Nanobody variants against a mycobacterial TUDOR domain protein

The target is the hypervirulence associated protein TUDOR domain-containing protein from Mycobacteriaceae, possibly represented here by one domain.

Target sequence: MGYRKGDIVTARRRIEGIDVPVVPAGATGTVTTTTLFGSPKRVHFEVSDGWGEKSFQVRVRRGDVEAPGAR

Starting nanobody (VHH) sequence: QVQLVESGGGMVQPGGSLRLSCAASGFTFSDYVLSWVRRAPGKGPEWVSTIFRRDGDTNYADSVKGRFTISRDNAKNTLYLQMNSLKPEDTALYYCAAYRSYSQTVHWGQGTQVTVSS

In silico complex, binder last:
């Protein structure tokens, strides 16, 4: 099952990136780009970093995200 | 209990305009990311547009970009979709959806029908 731009996803695990806040497991975001094969590539999250809500995109790998409410 | 209720759908000729509304209750509206998703007859869901919490932070499907404008009024707890230059291909049941970053639950409305035909 492939992902498409605009899909709502949750983080299966903690996602870290350079110069962005940590995305906790269970956080919900929106797919902004995909690979040609339908894997998510970048996901938009809004999370707090202690100075306020931050709105950013982070590069993800296959398996970092899943459909909301999956176990 | 979260409630999302769409309205503003109807029949319109090609080239016409409609404005959809999604009235929200039961949650802190300004905490939520909001989107429109549509389902055309015989087709699966198609994402239309998303508006994030930050002012001016929006995204659109290529098929509607330049014709549709998503907006929100946090004071009225209402999400909007201004649809211009409507085409028969835009015929669908339009749903609003809402989620917040720290929840895995996505809330959906029941949908409002848009029919574009000559």

The site lies mostly on target strands, including I8, T10, G26 to T30, E46 to S48 and E53 to S55, with loop residues such as R4, K5 and P68 also taking part. The binder meets it with CDR2, CDR3 and some framework residues. Numbering is sequential along each chain, without an antibody scheme, and every edit is to the binder. All structures and changes in binding are computed, with none measured in a laboratory.

Problem 1. How does R53->Y, in CDR2, affect the starting design? Solution. Predicted binding is much weaker. The arginine forms a salt bridge with target E53, rests against E46 and E53, and hydrogen bonds to E46 through its backbone. The tyrosine design cannot be placed reliably, but losing a positive charge beside two glutamates is a plausible cause. Arginine stays.

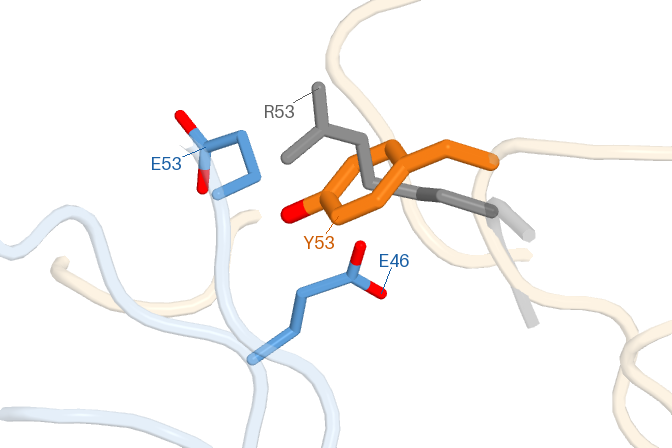
R53->Y, with the old side chain in gray, the new one in orange, and target E46 and E53 in blue. The close-ups each come from a single predicted structure, whose polar contacts are dashed; some don't hold up in repeat predictions, and the text doesn't count them.

Problem 2. What follows from D57->S in CDR2? Solution. Predicted affinity increases. Aspartate hydrogen bonds to target S55 but sits near the similarly charged E46, whereas serine only grazes target H44. Binder R54 gains a backbone hydrogen bond to target E46, and binder N59 loses its bond to target K5. Relief of repulsion probably outweighs the lost bonds. This becomes the best design so far.

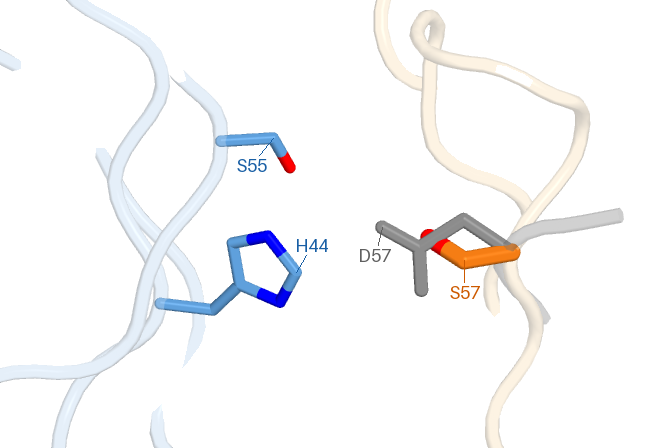
D57->S beside target H44 and S55.

Problem 3. With S57 in place, what does N59->L in CDR2 do? Solution. Predicted binding is stronger. Asparagine scarcely reaches target T32, while leucine lies against target K5, perhaps using the hydrocarbon part of the lysine. The gain comes even though binder R54 loses its backbone bond to target E46 and its contact with target S55. The best design so far now carries S57 and L59.

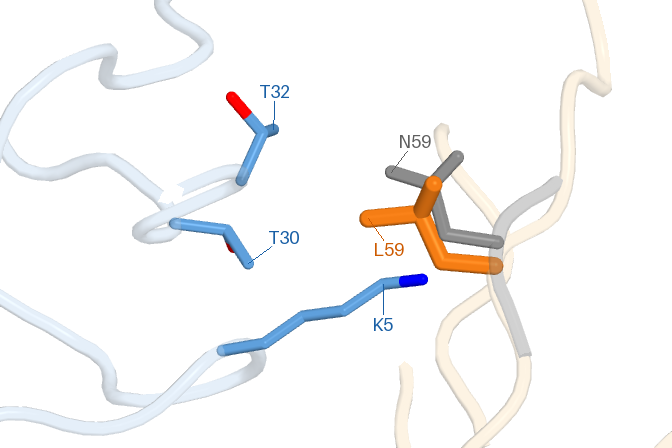
N59->L with target K5, T30 and T32.

Problem 4. How does a design with R54->Y in CDR2 compare? Solution. Predicted affinity is about the same. Both side chains lean on target E53, and a hydrogen bond to that residue's backbone gives way to one from the binder backbone to target E46. The exchange seems to be an even one, and the edit is not kept.

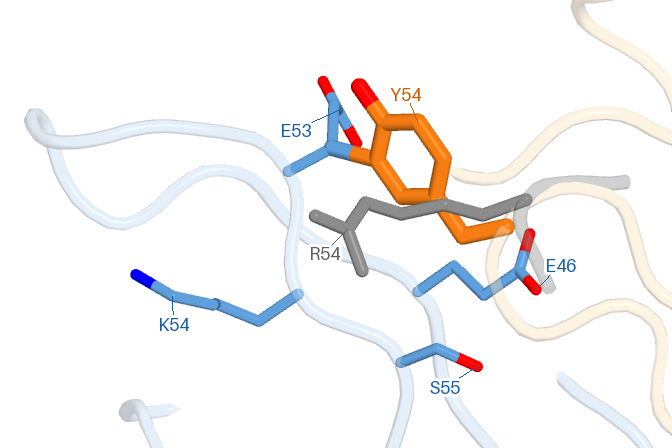
R54->Y near target E46, E53, K54 and S55.

Problem 5. What happens when F52->Y adds a hydroxyl in CDR2? Solution. Predicted affinity decreases sharply. Either ring sits against target T30 and H44, so the contacts do not explain the drop. The hydroxyl may be costly to bury there. Phenylalanine stays.

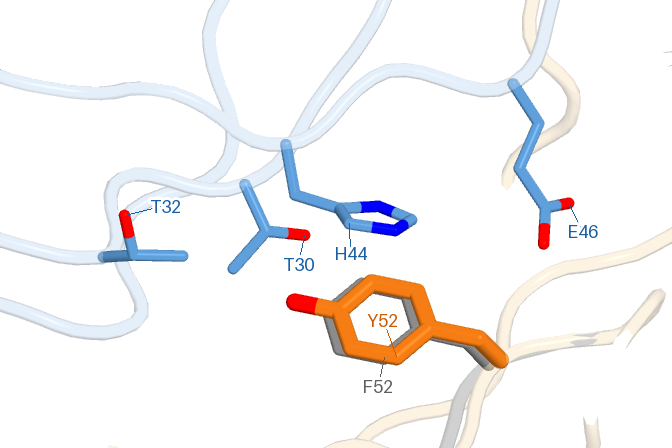
F52->Y among target T30, T32, H44 and E46.

Problem 6. What is the effect of T50->I in CDR2? Solution. Predicted binding is far weaker. Threonine makes only glancing contact with target T30, and the isoleucine design has no dependable modelled arrangement. There may be too little room for a larger side chain, so threonine's small size could matter. The edit is dropped.

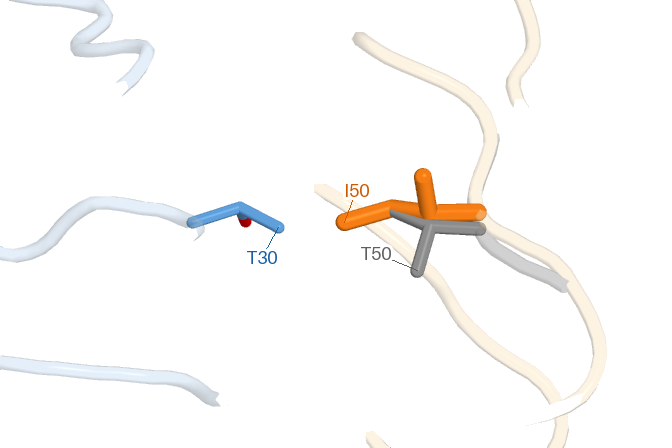
T50->I next to target T30.

Problem 7. How does the design respond to Y99->N in CDR3? Solution. There is a large decrease in predicted affinity. Tyrosine covers target I8, T28 and G29 and hydrogen bonds to both the backbone and side chain of T30. The asparagine complex is too uncertain to interpret, though such a short residue probably cannot span this surface. Y99 remains.

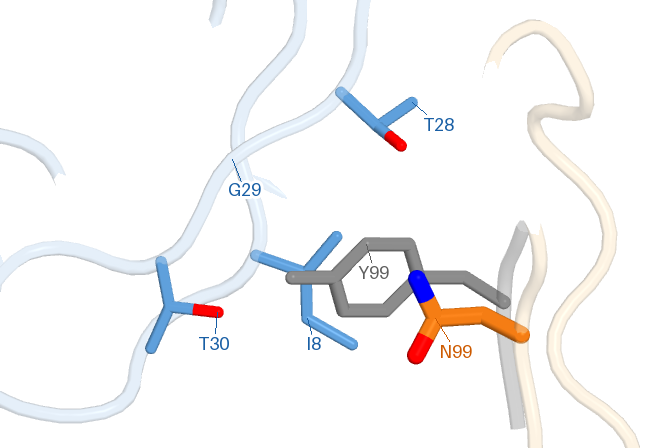
Y99->N with target I8, T28, G29 and T30.

Problem 8. What does removing a CDR3 side chain with S103->G do? Solution. Predicted binding becomes much weaker. The backbone hydrogen bond to target T28 survives, leaving no lost contact at this position to blame. Glycine may make the loop too flexible, and it is not adopted.

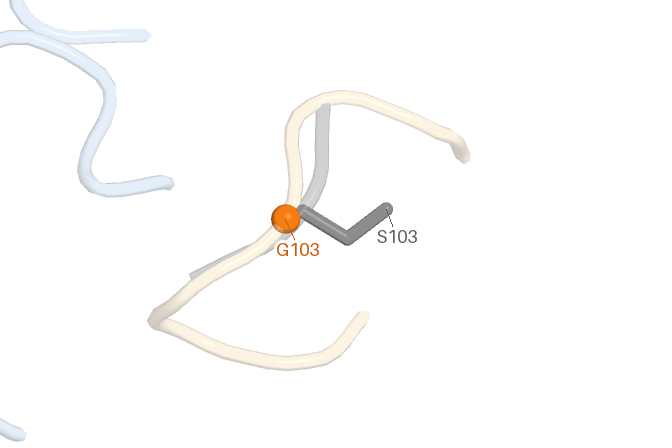
A close view of S103->G in the binder.

Problem 9. How does S103->T fare at the same position? Solution. Predicted affinity decreases, though less than with glycine. The backbone bond to target T28 again persists. Taken together, these edits suggest that serine supports the loop's shape better than a more flexible or a branched residue. Serine is retained.

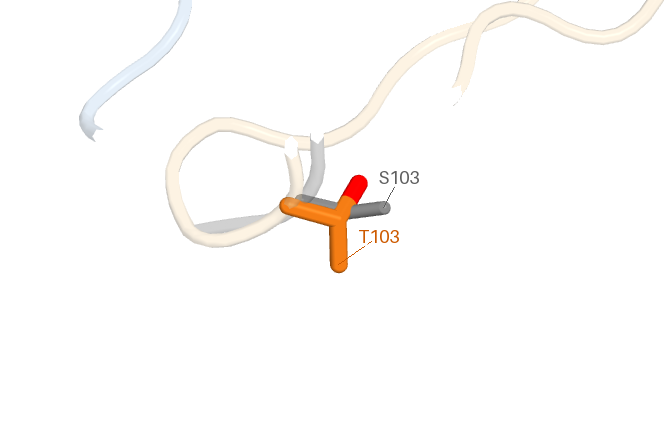
A close view of S103->T in the binder.

Problem 10. What comes of S35->M in CDR1? Solution. Predicted binding is weaker. Methionine settles against target I8, which serine hardly reaches, and binder R54 gains contact with target S55. However, binder Q104 no longer rests on target G26, so the extra bulk may disturb the fit of CDR3. The edit is set aside.

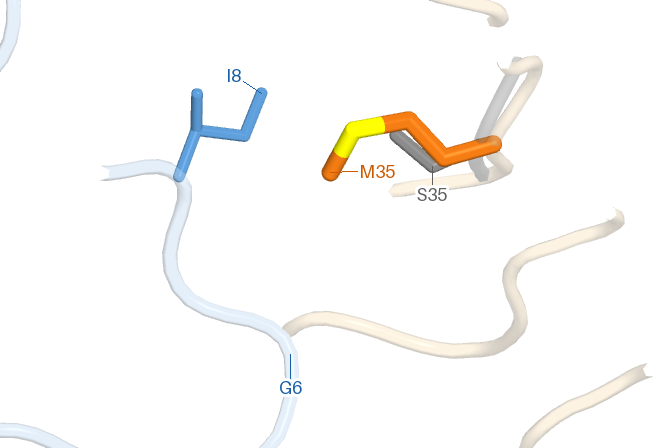
S35->M beside target G6 and I8.

Problem 11. Does D55->H in CDR2 change predicted affinity? Solution. It stays essentially level. The aspartate lies near the negative charge of target E46, while histidine makes no consistent target contact. Removing a like charge is evidently not always enough to help. The best design so far keeps D55.

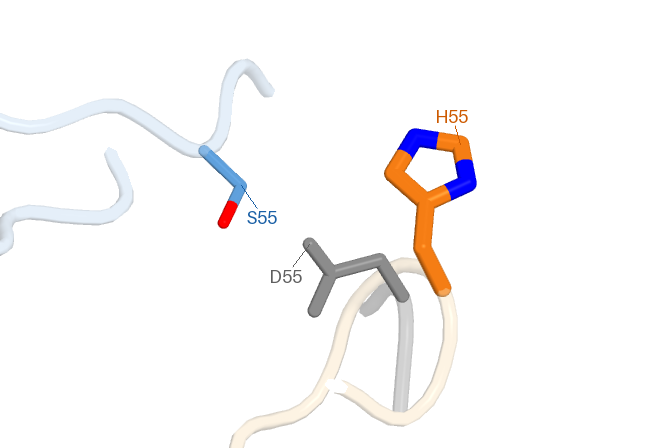
Binder D55->H near target S55.

Problem 12. What is the result of Q104->L in CDR3? Solution. Predicted affinity falls steeply. Glutamine lies against target T10 and G26 and hydrogen bonds to the G26 backbone. Leucine keeps only the T10 contact, which suggests that the polar amide helps secure this part of the loop. Glutamine stays.

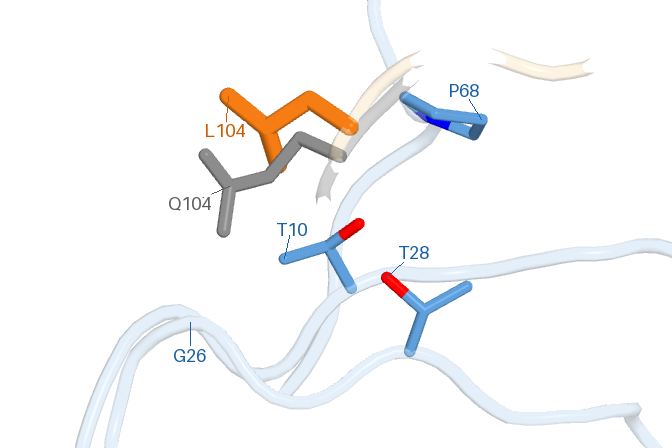
Q104->L with target T10, G26, T28 and P68.

Problem 13. How does adding one carbon with V33->I in CDR1 turn out? Solution. The design has weaker predicted binding. Valine just brushes target T30 and E46. Isoleucine presses against target E46, while binder Q104 loses its packing against target G26. As at position 35, added bulk may make one contact at the expense of another. Valine is kept.

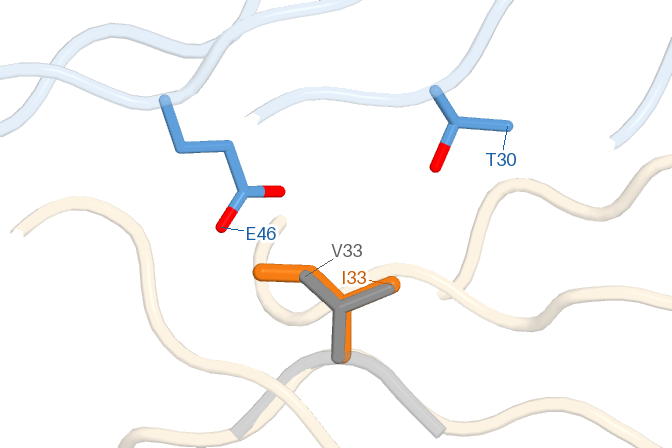
V33->I beside target T30 and E46.

Problem 14. What does Y99->K do in CDR3? Solution. It greatly weakens predicted binding, and the complex cannot be modelled with confidence. Lysine is long, but it probably cannot reproduce the ring's fit over target I8, T28 and G29 together with the hydrogen bonds to T30. The edit is discarded.

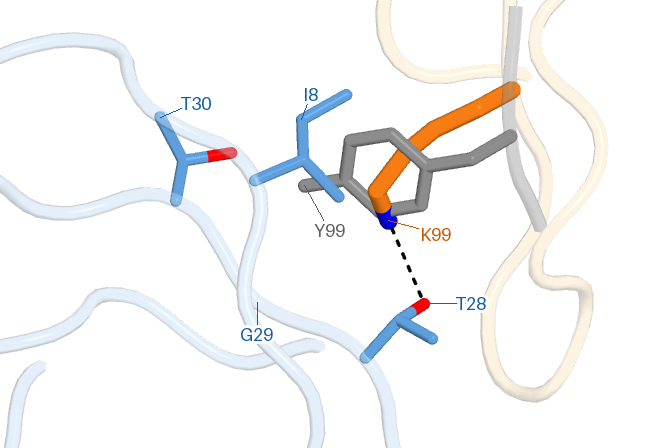
Y99->K near target I8, T28, G29 and T30.

Problem 15. What if Y99->F keeps the ring and removes the hydroxyl? Solution. Predicted affinity is far lower, with no trustworthy placement of the binder. Phenylalanine lacks the group that lets tyrosine's side chain hydrogen bond to target T30, so a ring alone appears insufficient. Tyrosine stays.

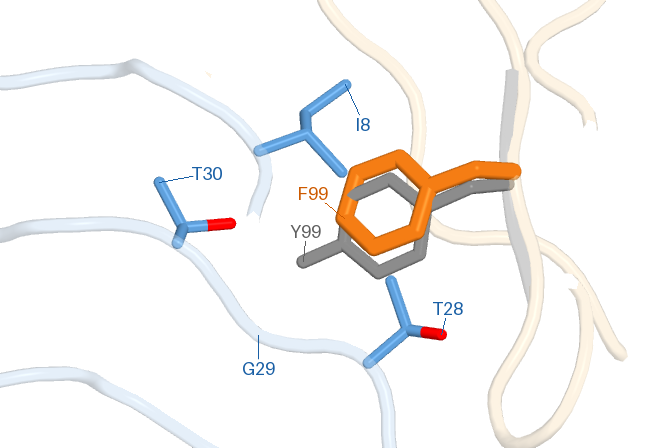
Y99->F alongside target I8, T28, G29 and T30.

Problem 16. How does Y102->T in CDR3 compare with the best design so far? Solution. Predicted binding is roughly unchanged. Tyrosine contacts target V47 and hydrogen bonds to the S48 backbone, whereas threonine has no lasting partner on the target. Those contacts seem to add little overall. The edit is not carried forward.

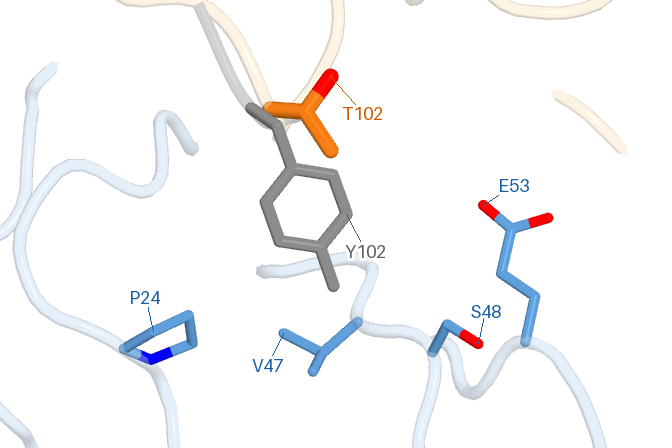
Y102->T with target P24, V47, S48 and E53.

Problem 17. What follows from T50->N in CDR2? Solution. Predicted binding is much weaker, even though a faint contact with target T30 becomes a hydrogen bond. The contacts do not account for this. Since polar asparagine and nonpolar isoleucine both do poorly, threonine's size and shape may be what counts. T50 remains.

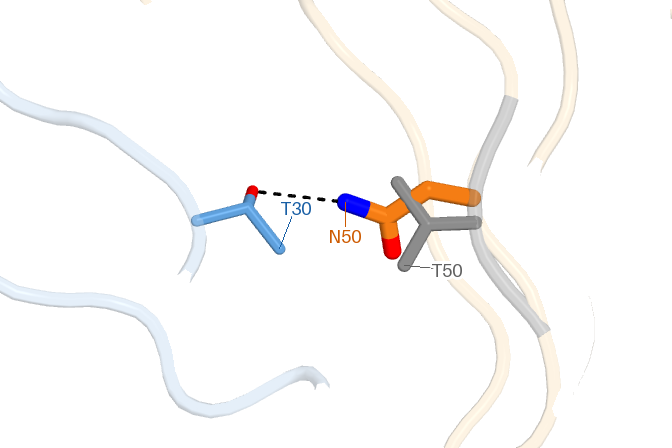
T50->N beside target T30.

Problem 18. What is the effect of R54->V in CDR2? Solution. Predicted affinity increases. Arginine touches target E53 and bonds to its backbone, while valine nestles against target E46, E53 and S55 and makes a backbone hydrogen bond to E46. Binder F52 gains packing against target E46 as binder R53 loses it, and binder D55 now touches and hydrogen bonds to target S55. Tyrosine at position 54 makes the same backbone bond without benefit, so the likelier cause is a compact side chain that lets the loop fit more closely. V54 joins the best design so far.

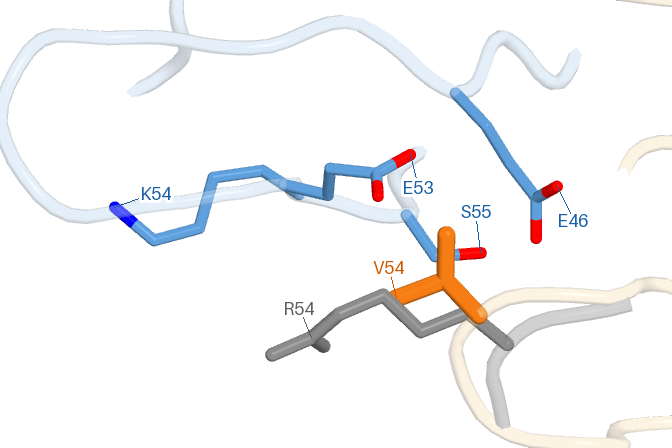
R54->V among target E46, E53, K54 and S55.

Problem 19. With V54 in place, how does Y99->R in CDR3 fare? Solution. Predicted affinity decreases greatly. Arginine still covers target I8, T28 and G29 and hydrogen bonds to T28 and T30, but the bond to the T30 backbone is gone. Binder L59, R100 and Y102 gain contacts with target T32, T28 and A27, respectively. Meanwhile, binder P45 and S103 lose their backbone bonds to target R4 and T28, and binder Q104 loses its packing against target G26. The interface appears to shift unfavorably around arginine, and the edit is dropped.

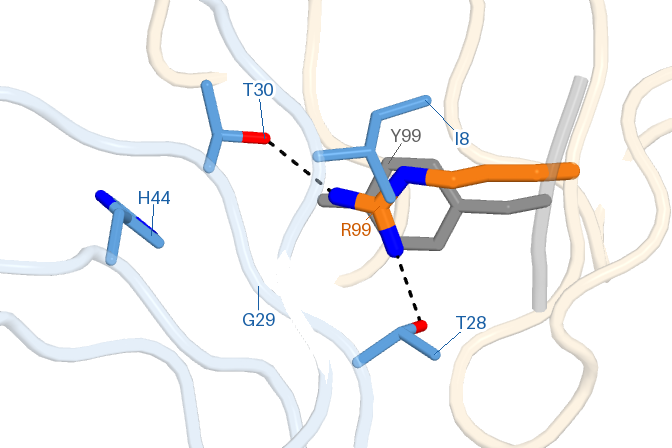
Y99->R with target I8, T28, G29, T30 and H44.

The best design overall combines R54->V, D57->S and N59->L. Its interface is modelled with confidence, and its predicted binding is much stronger than that of the starting design.

Final sequence: QVQLVESGGGMVQPGGSLRLSCAASGFTFSDYVLSWVRRAPGKGPEWVSTIFRVDGSTLYADSVKGRFTISRDNAKNTLYLQMNSLKPEDTALYYCAAYRSYSQTVHWGQGTQVTVSS

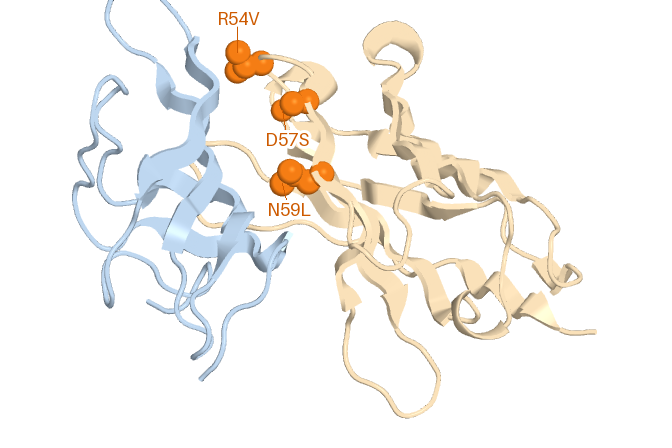
The whole final complex, with the target in pale blue, the binder in pale orange, and side chains that differ from the start as orange spheres.

In the binder's CDR3, the predictions favor tyrosine at 99, whose ring lies over target I8, T28 and G29 while it hydrogen bonds to T30. Asparagine, lysine, phenylalanine and arginine are all poor substitutes. They also favor serine at 103 and glutamine at 104, the latter facing target T10 and G26, while position 102 tolerates the smaller threonine.

In CDR2, the predictions favor phenylalanine at 52 and a positive arginine at 53, which in the final model forms salt bridges with target E46 and E53. Around these, they prefer compact valine at 54, small neutral serine at 57 and nonpolar leucine at 59, although the leucine's contact with target K5 is not evident in the final model. The edits to avoid are those that enlarge binder positions 33, 35 or 50, add a hydroxyl at 52, or strip the polar groups from 99 and 104.